We begin with the target, a cupin domain-containing protein from Bacteroidota: MIRKSVPKQAPQVSAAVDGRTMHSDSRAEAILLTLQPGEEMPMHKNPFDVLFAGIKGEALLVCTDQTMTIIPGETIFVTADEDRAWQNKGQVKAQILVFKILS

And here is the starting design, a minibinder of 77 residues: SVNMKDLNPEEKEKERERRYKLKKKLFKRNRKLAKELRKAEKEYKKTGSEKVKKRIEELEEKIREVKQQFRSLGPDF

The predicted pose of the binder on its target:
């Protein structure tokens, strides 16, 4: 099976910021996270691994012991149980493609 | 469900840990349901059974409910 998803038509996740479900099955989900200037996702952790890929703009990943940026073409891998938050401290939209590794 | 904005730092930490414990339980349940769903899908491909198709629909509904509960506990990515 082959399936294309586009952000305008993708379902929104019920979150504090704009998240679009681009793919979802029992093994993995892909969510396009969009942070407008000044938006943030609060500190949290989840019981699964996640791979983040920078798509547009610049965002900050805030962890317990460090803060790092993501820009287009970069990836950040976060294992289960790691606390993190996202922030857009810039003046332009940031987009991150989020791959949830569920199995 | 508790609104985090109304909590002091100590209360926020306790609520975050409570939510994380629930996330772990829901994640385990979702993985079990997903395994059952894959098994039923394989059986349906072999048999075309209407009983198996109904089981698939029931599992899909349960998975949707678990995902909704998970998302109510905070960011899920």
């Amino acid at each position: 099976m082959i399936r294309k998803s586009v952000p305008k038509q993708a379902p929104q996740v019920s979150a504090a910021v704009d998240g679009r479900t681009m793919h979802s099955d029992s093994r993995a989900e892909a969510i396009l996270l969009t942070l407008q200037p000044g938006e943030e996702m609060p500190m949290h952790k989840n019981p699964f691994d996640v791979l983040f890929a920078g798509i547009k703009g610049e965002a900050l990943l805030v962890c317990t012991d460090q803060t790092m940026t993501i820009i287009p073409g970069e990836t950040i891998f976060v294992t289960a149980d790691e606390d993190r938050a996202w922030q857009n401290k810039g003046q332009v939209k940031a987009q991150i493609l989020v791959f949830k590794i569920l199995s | 469900s508790v609104n985090m904005k109304d909590l002091n730092p100590e209360e926020k930490e306790k609520e975050r840990e409570r939510r994380y414990k629930l996330k772990k339980k829901l994640f385990k349940r979702n993985r079990k349901l997903a395994k059952e769903l894959r098994k039923a899908e394989k059986e349906y491909k072999k048999t075309g059974s209407e009983k198996v198709k109904k089981r698939i629909e029931e599992l899909e509904e349960k998975i949707r409910e678990v995902k909704q509960q998970f998302r109510s506990l905070g960011p899920d990515f």

The site combined a target loop, Pro42 to Phe48, with strand residues such as Ile31, Met41, Val98 and Lys100. The binder's first helix lay along that loop, its second helix reached the target's Glu29, and its tail rested on the strands. All the structures and binding effects I describe came from building and evaluating computer models, and none was measured. Each round made substitutions in the best design so far, which I call the current lead.

The first round combined E17D and Y20R in the first helix with K67E in the second. Glu17 and Lys67 had formed salt bridges with the target's Lys45 and Glu29, while Tyr20 lay against target residues Lys45 to Pro47 and hydrogen-bonded to Asp81. The variant showed far poorer predicted binding, and no reliable pose emerged. Losing the ring or setting an acid opposite Glu29 could each have hurt, but the effects could not be separated.

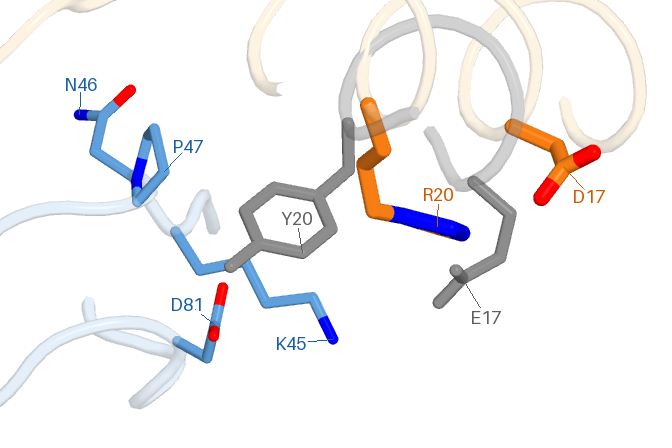
Y20R and E17D by target Lys45, Asn46, Pro47 and Asp81, with old side chains gray, new ones orange and target residues blue. In every panel, a dashed line is a polar contact in that particular model; a bond that most other predictions lack is treated as absent in the text.

Round two made D76N and F77M in the tail. Asp76 had paired with the target's Lys100 but also sat near its acidic Glu29, and Phe77 had covered a target patch including Val13, Ile31, Leu33, Met41 and Val98. Modelled in complex, this variant was seemingly a stronger binder, and it became the current lead. Asn76 hydrogen-bonded to Lys100, Met77 nestled against Ile31, Met41 and Val98, and both backbones bonded to target Asn46. The neutral amide may have relieved repulsion, though the methionine could share the credit.

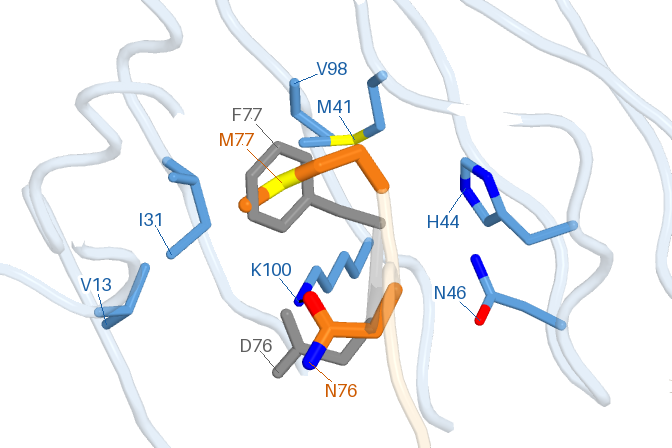
F77M and D76N among target Ile31, Met41, Asn46, Val98 and Lys100.

Round three put R16Y and N30Y in the first helix, where Arg16 had bridged to the target's Asp83 and Asn30 had no lasting partner. Under these substitutions, predicted affinity moved sharply downward. Tyr16 held nothing steadily, Tyr30 met target Pro47, and the binder's Tyr20 came away from target Asn46 and Pro47. The helix seemed to have shifted on the loop, as well as losing a salt bridge.

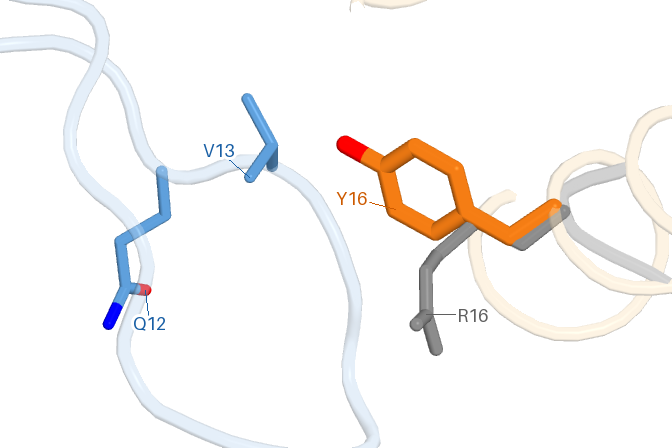
R16Y near target Gln12 and Val13, with the old binder laid onto the new pose.

Round four stayed in that helix with R16E, Y20F and A34W. Arg16 had paired with target Asp83, Tyr20 had gripped the loop and target Asp81, and Ala34 had grazed target Ser26. This variant was predicted to bind more loosely. Phe20 kept the ring's packing without its hydrogen bonds, Glu16 found no steady partner, and Trp34 leaned on Ser26. The added bulk probably could not repay the lost polar contacts.

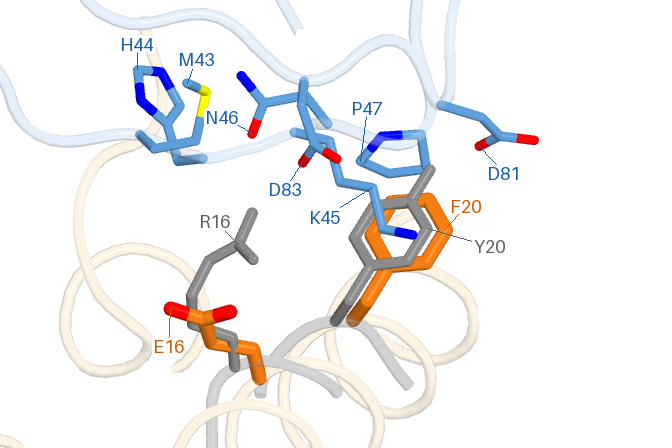
Y20F and R16E beside target Met43 to Pro47, Asp81 and Asp83.

Round five tried N30Y alone, replacing an asparagine with no regular target contact. Computed affinity decreased steeply relative to the current lead. The variant could not be placed with confidence, and since Asn30 had no contact to lose, the contacts did not explain the drop.

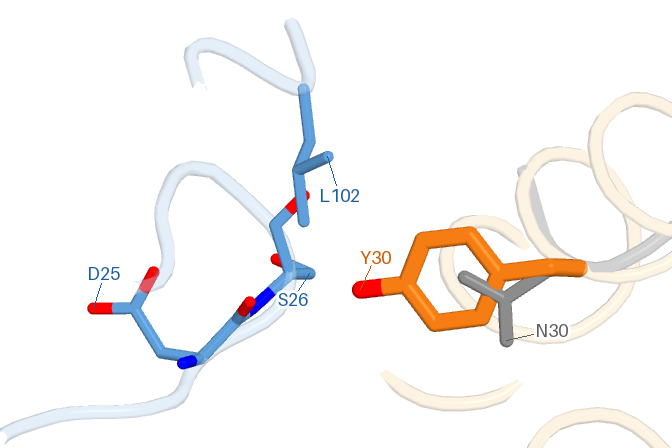
N30Y laid onto the earlier design's pose, near target Asp25, Ser26 and Leu102.

Round six joined A34M and R38Y in the first helix with N76Q in the tail. Ala34 had brushed the target's Ser26, Arg38 had hydrogen-bonded to it, and Asn76 had bonded to target Asn46 and Lys100. The variant showed poorer binding in the prediction. Met34 reached target Asp25 and Ser26, Tyr38 made no lasting contact, and Gln76 kept the side-chain bond to Lys100 but lost the backbone one. Perhaps the longer amide fitted less well, though it was not tested alone.

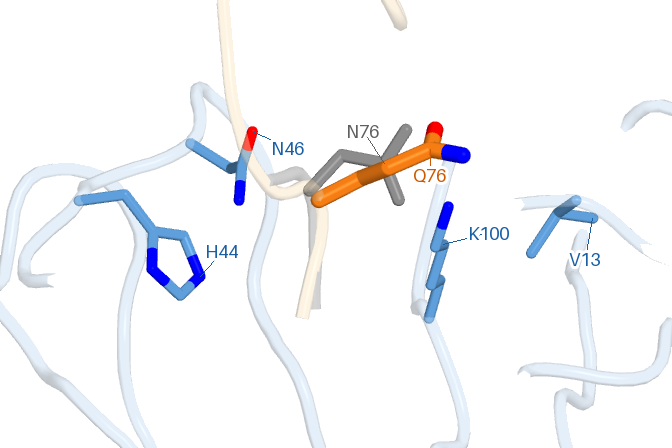
N76Q with target Val13, His44, Asn46 and Lys100.

Round seven made only Y20K, replacing the ring that lay along the target's Lys45, Asn46, Pro47 and Asp81. Modelled with the target, it appeared a much weaker binder and had no dependable pose. A flexible, charged chain presumably could not supply the flat face that tyrosine and phenylalanine both offered, which also fitted the result with arginine.

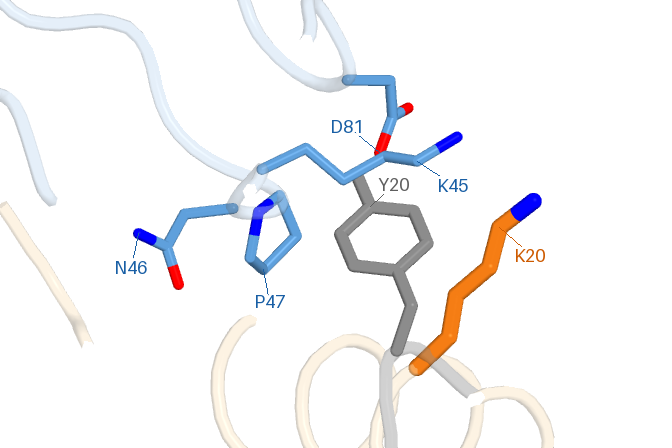
Y20K facing target Lys45, Asn46, Pro47 and Asp81.

Round eight combined N30Y and R38E in the first helix with R71Y in the second. Asn30 had been unengaged, Arg38 had bonded to target Ser26, and Arg71 had skimmed target Val13. Predicted affinity moved upward, and all three substitutions passed into the current lead. Tyr30 bonded to the target's backbone at Asp25 and Ser26 and rested on its Leu102, Tyr71 bonded to target Glu29, and Glu38 let go of Ser26. The binder's Arg31 also engaged Leu102 and Ser103 at the target's end. Since N30Y alone had fared so badly, its effect evidently depended on one or both companions.

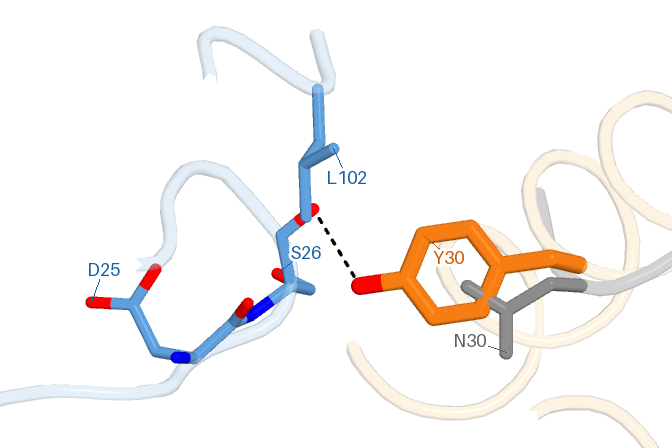
N30Y beside target Asp25, Ser26 and Leu102.

Round nine restored two starting residues with Y71R and M77F. Tyr71 had bonded to the target's Glu29, and Met77 had sat on its Ile31, Met41 and Val98. The variant was predicted to bind far more loosely, with no trustworthy pose. Both restored residues had been compatible with a docked pose at the start, so their cost likely depended on the intervening changes.

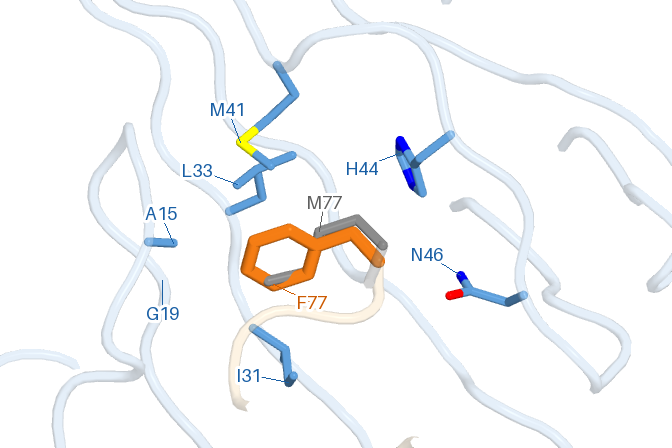
M77F among target Ile31, Leu33, Met41, His44 and Asn46.

Round ten paired F27L in the first helix with M77Q. Phe27 had spanned the target's Pro47, Phe48 and Leu102, and Met77 had occupied the hydrophobic patch. Computed affinity fell far below that of the current lead. Leu27 no longer reached Leu102, while Gln77 lay on target Ile31, Leu33 and Met41 without the backbone bond to Asn46. A shorter reach and a polar amide in greasy surroundings were both plausible costs.

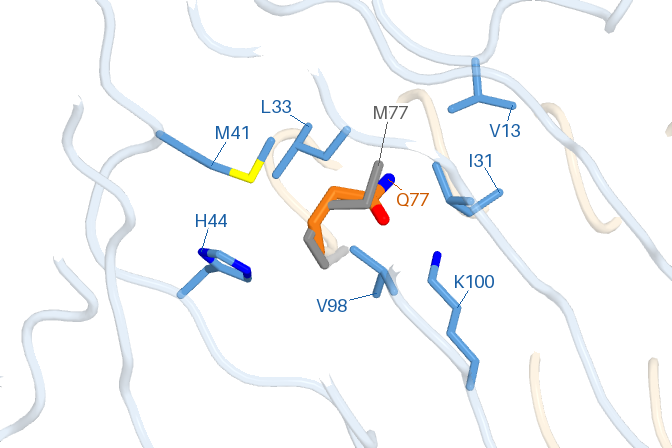
M77Q with target Ile31, Leu33, Met41, His44 and Val98.

Round eleven made R16Y by itself. Arg16 had been lying on the target's Met43 and pairing with its Asp83. The variant showed much poorer predicted binding and no convincing placement. This suggested that the positive charge opposite Asp83 mattered, in keeping with the earlier losses involving tyrosine and glutamate here.

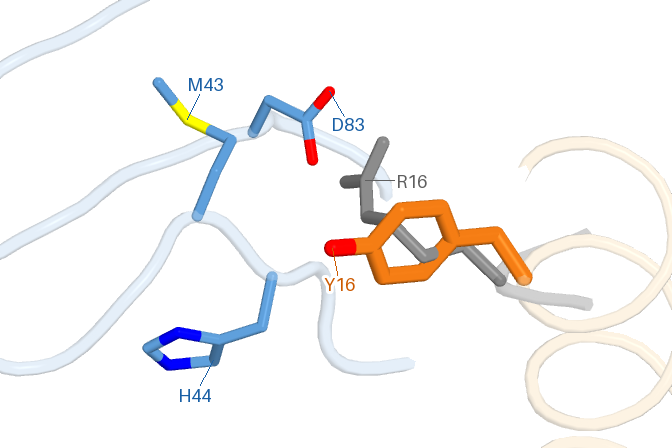
R16Y laid onto the earlier design's pose, by target Met43, His44 and Asp83.

Round twelve brought K24A and R31L to the first helix. Lys24 had only grazed target Pro47 and Asp81, whereas Arg31 had bonded to the backbone of target Leu102 and touched Ser103. In the modelled complex, this seemed a far weaker binder. Both new residues scarcely met the target, and the binder's Tyr30 lost its hold on target Ser26. Leucine's side chain cannot donate a hydrogen bond, making R31L the likelier cause, though it was not isolated.

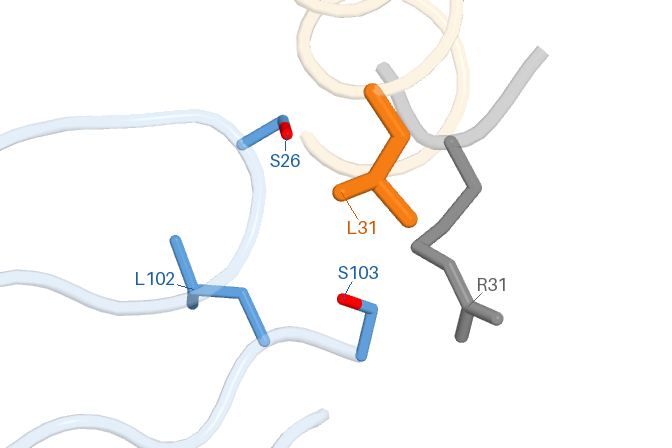
R31L near target Ser26, Leu102 and Ser103.

Round thirteen tried Y30W, where the tyrosine had bonded to the target's backbone at Asp25 and Ser26 and touched its Leu102. Predicted affinity hardly moved, and the current lead stayed. Trp30 pressed against target Glu29 and Leu102, so new packing may have offset the lost hydrogen bonds.

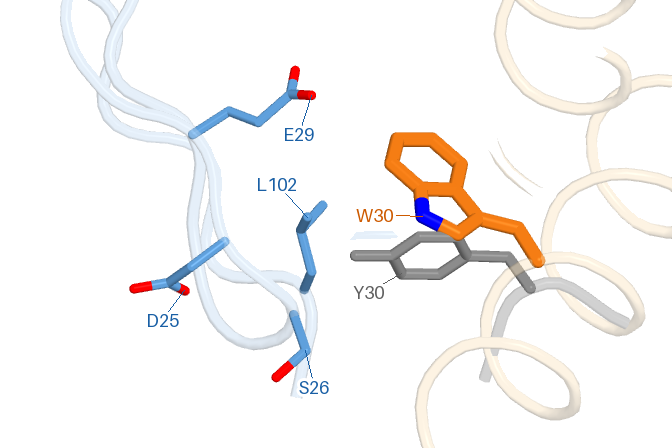
Y30W beside target Asp25, Ser26, Glu29 and Leu102.

Round fourteen combined F27M, Y30W and M77S. Phe27 had touched the target's Pro47, Phe48 and Leu102, Tyr30 its Asp25, Ser26 and Leu102, and Met77 its hydrophobic patch. The variant was expected to bind much more loosely, and its pose was uncertain. Since Y30W alone had been tolerated, suspicion fell on losing the ring at 27 and on serine, which is small and polar for that patch.

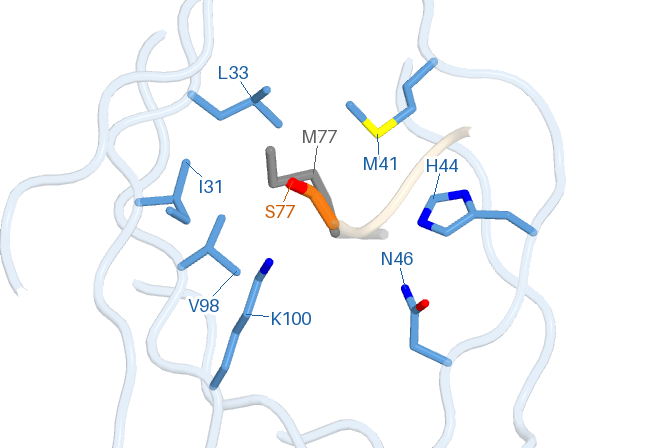
M77S among target Ile31, Leu33, Met41, Val98 and Lys100.

Round fifteen made K23W and R31L in the first helix. Lys23 and Arg31 had bonded to the target's backbone at Lys45 and Leu102, respectively. Computed affinity decreased greatly against the current lead. Leu31 made only glancing contact, and Trp23 settled on target Pro47 and Phe48, which the binder's Phe70 vacated. The tryptophan may simply have displaced existing packing while the hydrogen bonds were lost.

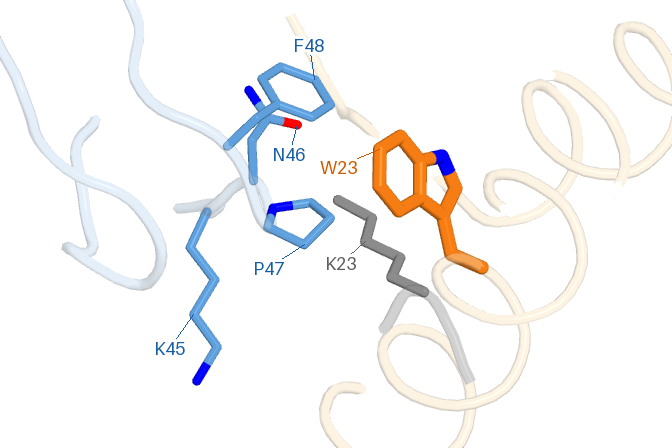
K23W along target Lys45, Asn46, Pro47 and Phe48.

Round sixteen tested R16Q with P75L and M77F in the tail. Arg16 had held the target's Met43 and Asp83, Pro75 its Met41, Pro42 and His44, and Met77 its hydrophobic patch. The variant showed poorer modelled binding. Gln16 lost the salt bridge, Leu75 left Met41, and Phe77 spread to target Val13, Ser14 and Gly19 while leaving Val98. Broader contact apparently did not make up for these losses, though no single substitution could be blamed.

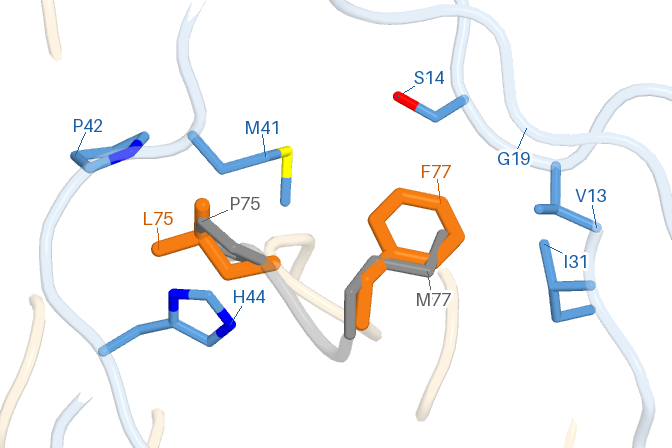
M77F and P75L with target Val13, Ile31, Met41, Pro42 and His44.

Round seventeen made K24Q, at a lysine that had lightly brushed the target's Pro47 and Asp81. Modelled in complex, it seemed no different as a binder and was not kept. Gln24 brushed the same residues, as one might expect at the edge of an interface.

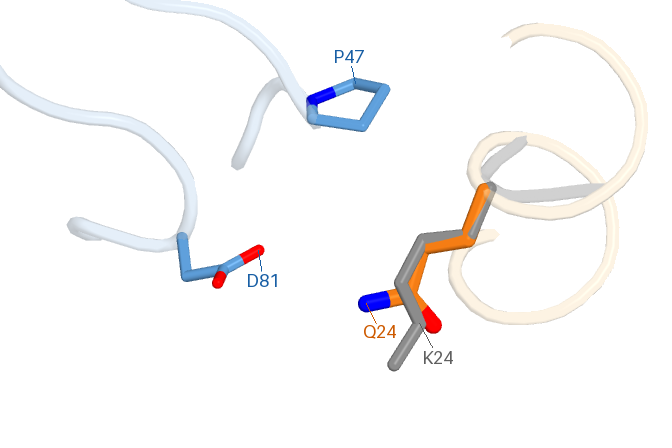
K24Q near target Pro47 and Asp81.

Round eighteen made F70M in the second helix, where the ring had rested on the target's Pro47 and Phe48. Under this substitution, predicted affinity moved upward, and the variant became the current lead. Met70 kept only Phe48, but the binder's Lys23 now lay on Pro47, and its Lys67 and Tyr71 closed onto target Glu29. The flexible side chain may have let its neighbours settle, outweighing losses that included the bridge from binder Glu17 to target Lys45.

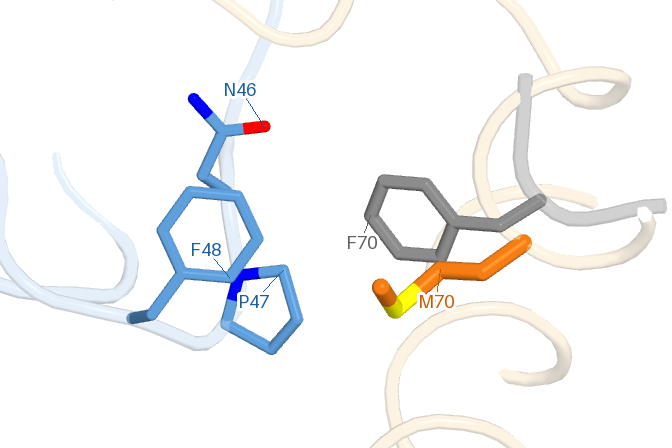
F70M beside target Asn46, Pro47 and Phe48.

That design was the best overall, predicted to bind far better than the start, and it carried N30Y, R38E, F70M, R71Y, D76N and F77M: SVNMKDLNPEEKEKERERRYKLKKKLFKRYRKLAKELEKAEKEYKKTGSEKVKKRIEELEEKIREVKQQMYSLGPNM

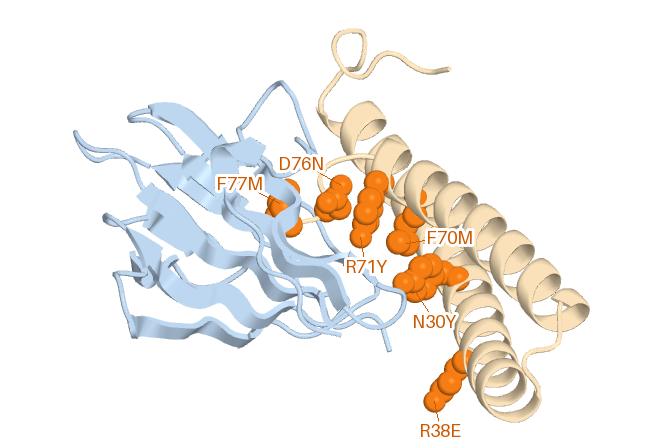
The final complex, with the target pale blue, the binder pale orange and the side chains that differ from the start as orange spheres.

So what did this target want? Along the first helix, the predictions favored arginine at 16 opposite the target's Asp83, and tyrosine at 20, with a ring for the loop and a hydroxyl for Asp81. On evidence from combined substitutions, they also favored lysine at 23, phenylalanine at 27 and arginine at 31, although Arg31 was not among the final contacts. Position 30 accepted tyrosine or tryptophan against target Leu102, but was only seen to do so alongside the binder's Glu38 and Tyr71.

In the second helix, the favored arrangement set methionine at 70 on the target's Phe48, with lysine at 67 and tyrosine at 71 engaging its Glu29. In the tail, it had proline at 75, a short neutral amide at 76 for target Lys100, and a flexible hydrophobic methionine at 77.

The predictions argued most directly against putting lysine at 20, tyrosine at 16, or tyrosine at 30 without its companions. More tentatively, they discouraged acids near the target's Glu29, polar side chains at 77, leucine at 31, and extra bulk bought at the price of an existing salt bridge.